Scientist: The target is an acyl-CoA thioester hydrolase from Pseudomonadota: METLKAVAHPWLCDAMGHMNVRFYTAFFDDASSFFVGGLGGGVDQLADAHLGWADVRHVVEFREEIRSGGLLRVCTRVIKVGRTSLTFQHELTGPCGNLHATMEVVSVMFDLEKRQAVPLPDTIRTAAEHLLSQQVD

The starting nanobody, numbered sequentially along its chain, is: EVQLVESGGGLVQTGDSLRLSCAASGSTFSSIFTAWFRQAPGKQRELVARVSKNGKTYYADFAKVRFTISRDTAKQTVYLQMSSLRPEDTAVYYCAVFPGLFIYWGQGTQVTVSS

Modelled complex:
């Protein structure tokens, strides 16, 4: 599902006109925020319960350089729904569907007061499991 | 834009039955994942039952025996039949649909079960 649209603005690019790798991660972080927010797990949605996400693993693969001015989108899919964690993958693509990069994220639901992992809330688990069931191939 | 309207809540006695209804507009239930949740005061919202777009149903453990989720595709309505109600079933019951990235909630209907 689409979680971000972006532009490779010239100020994000190096002298060769290619987007710097740090901004790939910035777009993936934005996409993560939209994705978990759509599951009912955004910052404002978790605030009253004193819950938050703690990313514990990122795996980034770079495939194709992004040219200055390029139109970009991120699509996100669920990989695994754990007891306390959610694993999802972002794909950053151009307008013709060419793959620029991917990032796999493992994120843990965290009790911010007790500073420990807790089970995913039912609303988030239900939404994530639904998406996972629809994505199989 | 999906709009959901729950109905059928109320005050009942232990052992009674209720049927909750959720009517949707702007979409088709046959293509949308639909669920019932409930929230008691001071507690987190919890899953009661869900029905997938292909009609498969799933229930929380407390609901498996006493509650039945169903839908009427022609009326774009999902139902929760509740039987053998207990005081611990007292909550606001919410209909939810998951057409994509965002969850859409109804306004909720209060169910109160007295002893």
């Amino acid at each position: 599902m689409e979680t971000l649209k972006a532009v490779a603005h010239p100020w994000l690019c190096d002298a060769m006109g290619h987007m710097n790798v740090r901004f790939y991660t910035a777009f993936f972080d934005d996409a993560s925020s939209f994705f978990v927010g759509g599951l009912g797990g955004g910052v404002d949605q978790l605030a009253d319960a004193h819950l938050g996400w703690a990313d514990v693993r990122h795996v980034v693969e770079f495939r194709e350089e992004i040219r200055s001015g390029g139109l970009l989108r991120v699509c996100t899919r669920v990989i695994k729904v754990g007891r306390t964690s959610l694993t999802f993958q972002h794909e950053l693509t151009g307008p013709c569907g060419n793959l620029h990069a991917t990032m796999e994220v493992v994120s843990v639901m965290f009790d911010l007061e007790k500073r420990q992992a807790v089970p995913l809330p039912d609303t988030i688990r239900t939404a994530a499991e639904h998406l996972l069931s629809q994505q199989v191939d | 834009e999906v709009q959901l309207v729950e109905s059928g809540g109320g005050l009942v006695q232990t052992g009674d039955s209720l049927r909750l209804s959720c009517a949707a507009s702007g979409s088709t239930f046959s293509s949308i994942f639909t669920a019932w949740f409930r929230q008691a005061p001071g507690k987190q919202r919890e899953l009661v039952a869900r029905v997938s777009k292909n009609g498969k149903t799933y229930y929380a453990d407390f609901a498996k025996v006493r509650f039945t989720i169903s839908r009427d595709t022609a009326k774009q309505t999902v139902y929760l039949q509740m039987s053998s109600l207990r005081p611990e079933d007292t909550a606001v019951y919410y209909c939810a649909v998951f057409p994509g990235l965002f969850i859409y909630w109804g306004q909720g209907t209060q169910v109160t079960v007295s002893s």

Colleague: All structures and binding changes here are computed predictions, not measurements.

Scientist: Is the binder replacement F102->Y tolerated without loss of affinity?

Colleague: Yes, predicted affinity is about unchanged. F102, in CDR3, rests against target G38, while tyrosine, with its extra hydroxyl, only grazes it. The starting design stays as the reference.

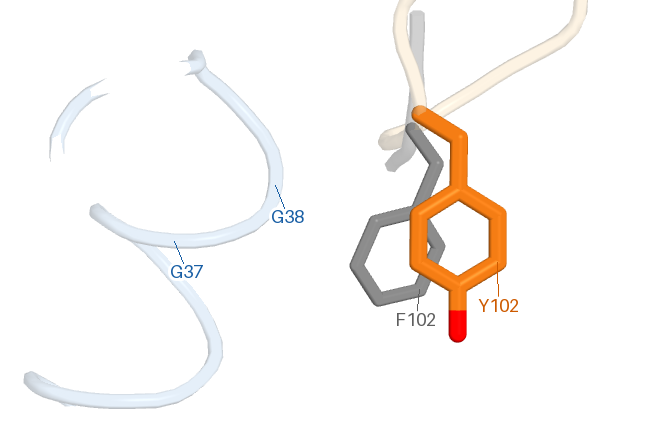
F102->Y, with the old side chain in gray, the new one in orange and target G37 and G38 in blue. Dashes in these pictures mark polar contacts in a single prediction; the description keeps to bonds found in a majority of the models.

Scientist: How would you rate L101->T/F102->V for affinity: positive, negative or null?

Colleague: Negative, most likely, by the prediction. Binder L101, also in CDR3, lies against target M1, F35 and G38, a largely nonpolar patch. With L101 and F102 both shortened, the binder has no reliable placement, though neither replacement can be blamed alone.

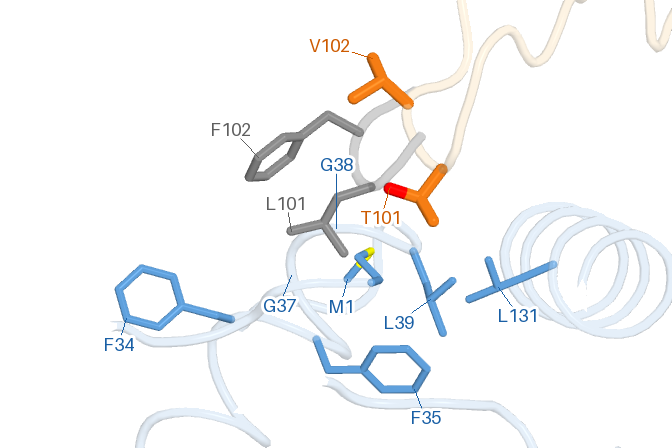
L101->T/F102->V, with target residues including M1, F35 and G38.

Scientist: Would L101->S disrupt binding to the target?

Colleague: Yes, predicted binding suffers, and the binder's position becomes uncertain. Serine is small and polar, so it probably cannot cover target M1 and F35 as leucine does.

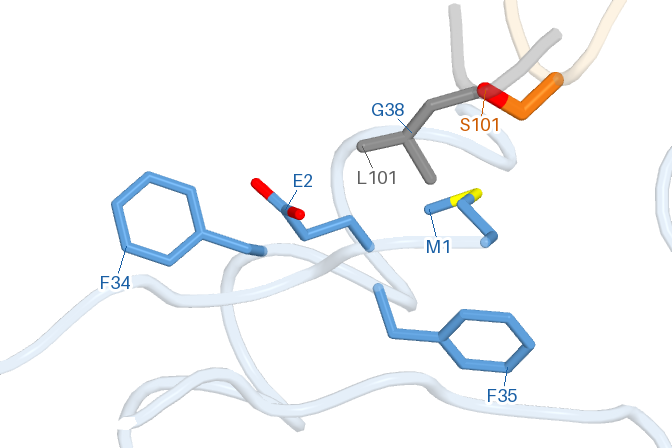
L101->S, with target M1, F35 and G38.

Scientist: Relative to the reference, is the L101->V design a tighter or a looser binder?

Colleague: Looser, as modelled, with no clear docking arrangement. Valine is nonpolar but a carbon shorter than leucine, which suggests that the patch around target M1 and F35 needs reach as well as hydrophobicity.

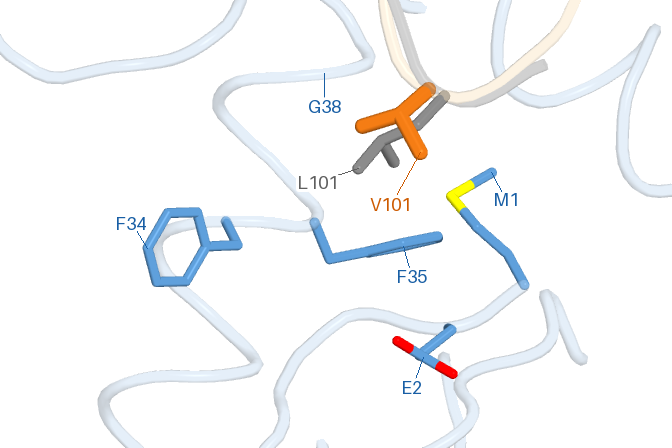
L101->V, with target M1, F35 and G38.

Scientist: Is K53->L/L101->P tolerated?

Colleague: No, predicted affinity drops, and the new contacts cannot be assigned. Binder K53, in CDR2, only brushes target Q134. Proline removes the leucine side chain at 101 and restricts the loop's backbone, making it the likelier cause, but this design does not separate the two.

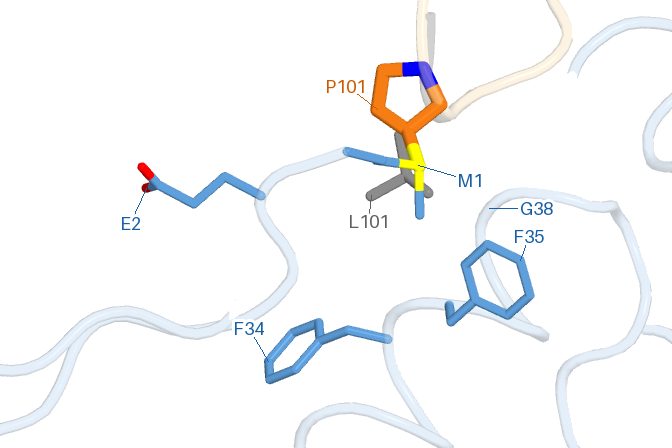
L101->P, with target M1, F35 and G38.

Scientist: Is I103->H positive, negative or null for affinity?

Colleague: The prediction is negative. Binder I103, in CDR3, lightly contacts target G38, L39, T123 and A127. A polar ring may suit these mostly nonpolar surroundings poorly, though the new complex is too uncertain to show it.

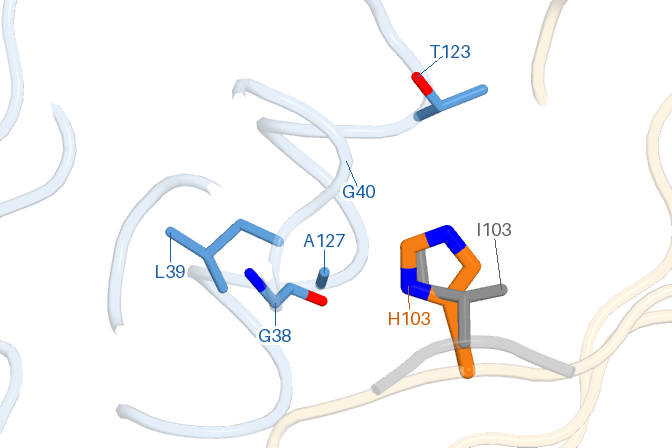
I103->H, with target G38, L39, T123 and A127.

Scientist: Would F102->T disrupt binding?

Colleague: Yes, binding is expected to weaken. The ring that rests on target G38 is gone, and no dependable binding mode emerges. Glycine leaves its backbone exposed, and a short, beta-branched side chain may fit against it less well than a flat one.

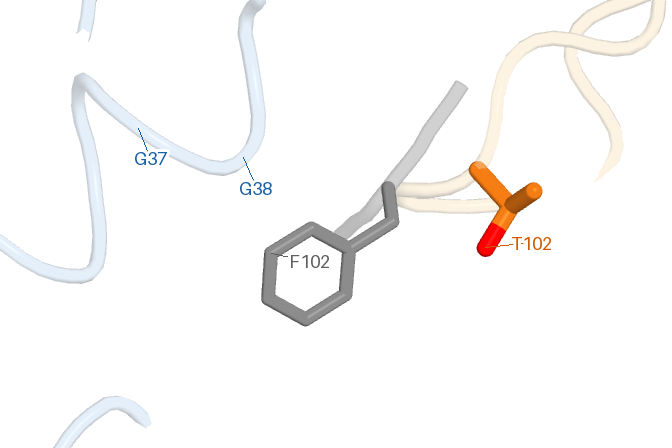
F102->T, with target G37 and G38.

Scientist: Does I103->L give a tighter or a looser binder?

Colleague: Looser, by the prediction. The light contacts near target L39 and A127 give way to an unsettled complex. Leucine matches isoleucine in size and hydrophobicity, so the position of the branch probably matters.

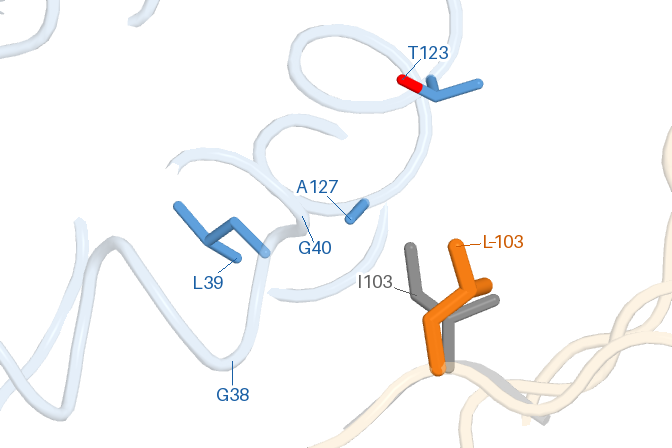
I103->L, with target G38, L39, T123 and A127.

Scientist: Can the binder take F33->N without losing affinity?

Colleague: No, computed affinity falls. F33, in CDR1, leans on T126 and H130 of a target helix. With asparagine the docking is ill defined, perhaps because a small amide offers that helix too little nonpolar surface.

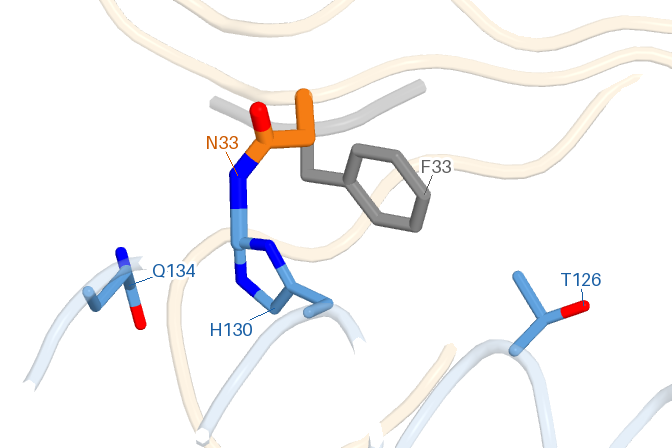
F33->N, with target T126, H130 and Q134.

Scientist: How do you rate F33->W?

Colleague: Most likely negative for predicted affinity. Tryptophan is still aromatic, but the binder is no longer placed reliably. Its larger ring system may crowd target T126 and H130.

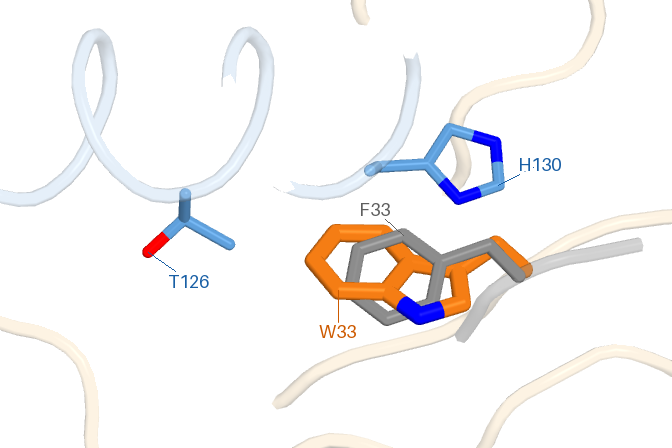
F33->W, with target T126 and H130.

Scientist: Would F33->K/R50->Y disrupt binding?

Colleague: Yes, modelled binding is weaker, and its geometry is uncertain. Binder R50, in CDR2, skims target T126, E129 and H130. Tyrosine removes a positive charge near the acidic E129, while lysine puts a charge where F33 met the helix. Either could be responsible.

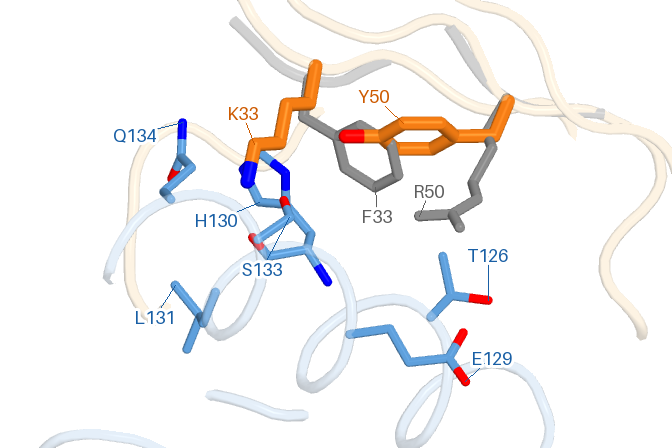
F33->K/R50->Y laid onto the reference's pose, with target T126, E129 and H130.

Scientist: Is the F33->L design tighter or looser than the reference?

Colleague: Much tighter, as predicted. Leucine keeps the contact with target H130 and gives up T126, while binder F102 gains a backbone-to-backbone hydrogen bond with target G38. A smaller side chain that is still nonpolar may let the whole binder seat better. This design becomes the reference.

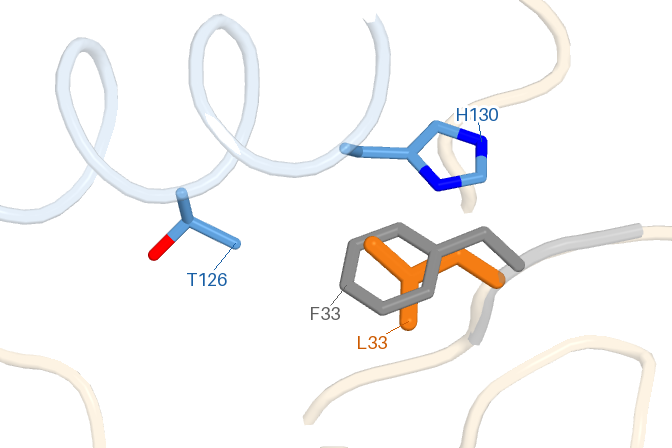
F33->L, with target T126 and H130.

Scientist: Is I32->N/F102->N tolerated without loss of affinity?

Colleague: Yes, and predicted affinity even improves. Binder position 32, in CDR1, has no consistent target contact before or after. N102 loses the ring's packing against target G38 but keeps the backbone hydrogen bond, so the ring appears dispensable in this background. The contacts do not explain the gain, and neither replacement is isolated. Both join L33 in the reference.

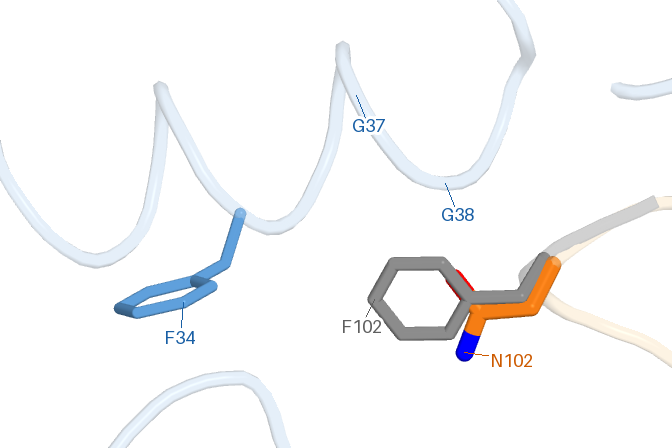
F102->N, with target F34, G37 and G38.

Scientist: Is L33->Q/K53->R positive, negative or null?

Colleague: Strongly negative for predicted affinity, with no trustworthy placement. Binder L33 sits against target H130, whereas K53 has no regular partner in the reference. A polar glutamine at 33 is the likelier cause, given the result with asparagine there, but the arginine may contribute.

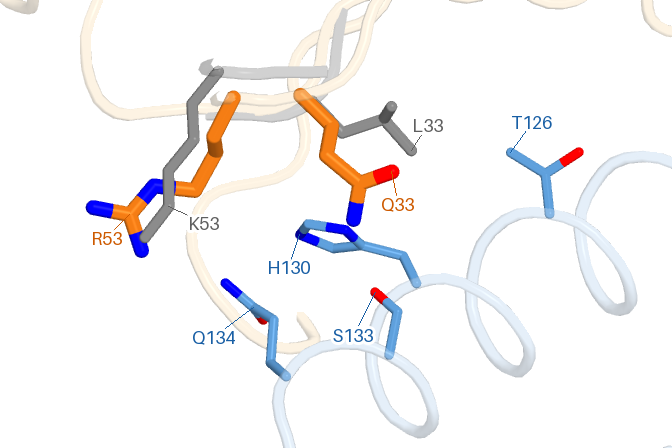
L33->Q/K53->R laid onto the reference's pose, with target T126, H130 and Q134.

Scientist: Would K53->D disrupt binding?

Colleague: No, predicted binding looks undisturbed. Lysine makes no lasting contact, and aspartate only just reaches target Q134. Reversing the charge has little effect, which suggests a peripheral position. The reference keeps K53.

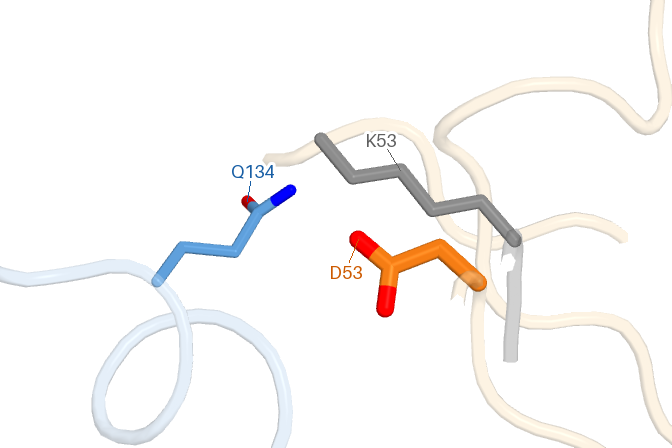
K53->D, with target Q134.

Scientist: Does P99->E make the binder tighter or looser?

Colleague: Tighter, as computed. P99, in CDR3, grazes target H130, while glutamate has no steady partner, and the backbone hydrogen bond from binder N102 to target G38 disappears. These contacts do not account for the gain, though removing proline might let the loop settle differently. E99 is carried into the reference.

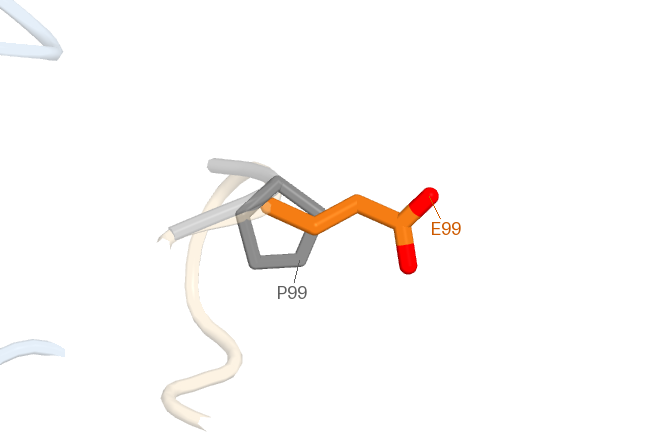
P99->E, with no target residue close enough to be drawn.

Scientist: Which design is best overall?

Colleague: The one carrying I32->N/F33->L/P99->E/F102->N, which is predicted to bind far better than the start and has a confidently modelled interface: EVQLVESGGGLVQTGDSLRLSCAASGSTFSSNLTAWFRQAPGKQRELVARVSKNGKTYYADFAKVRFTISRDTAKQTVYLQMSSLRPEDTAVYYCAVFEGLNIYWGQGTQVTVSS

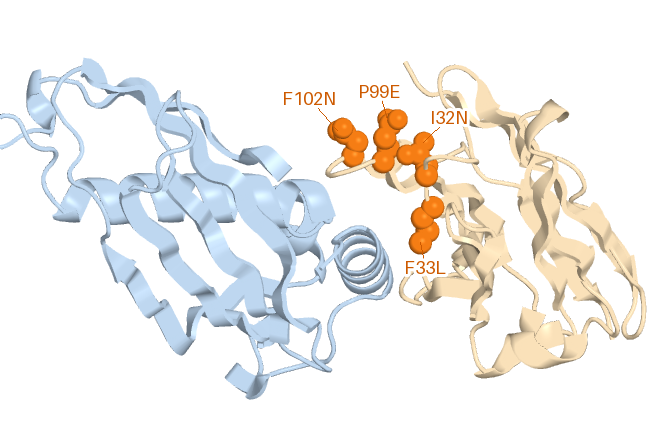
The whole final complex, with the target in pale blue, the binder in pale orange and the side chains that differ from the start as orange spheres.

Scientist: What does this target want from a binder?

Colleague: The predictions favor mostly nonpolar coverage of two areas. Along the target's helical stretch from D122 to H130, the binder's framework residue F37 covers D122, T123 and T126, W105 meets T123, and L47 contacts D122 and forms a backbone hydrogen bond to it. Binder F98 lies across T126, A127 and H130, with a backbone hydrogen bond to H130. Binder L33 also meets H130, and R50 forms a salt bridge with target E129. In the second area, binder L101 covers target M1, F35 and G38, while I103 rests against target L39.

Among the side chains tried, the predictions favor leucine at binder position 33 over aromatic or polar residues, leucine at 101 over shorter ones, and isoleucine at 103 over histidine or even leucine. They prefer glutamate to proline at 99 and accept either charge at 53. Position 102 takes an aromatic ring, or asparagine alongside N32 and L33, while threonine is disfavored in the starting background. The main things to avoid, as modelled, are bulk or polarity at 33, lost reach at 101 and altered shape at 103.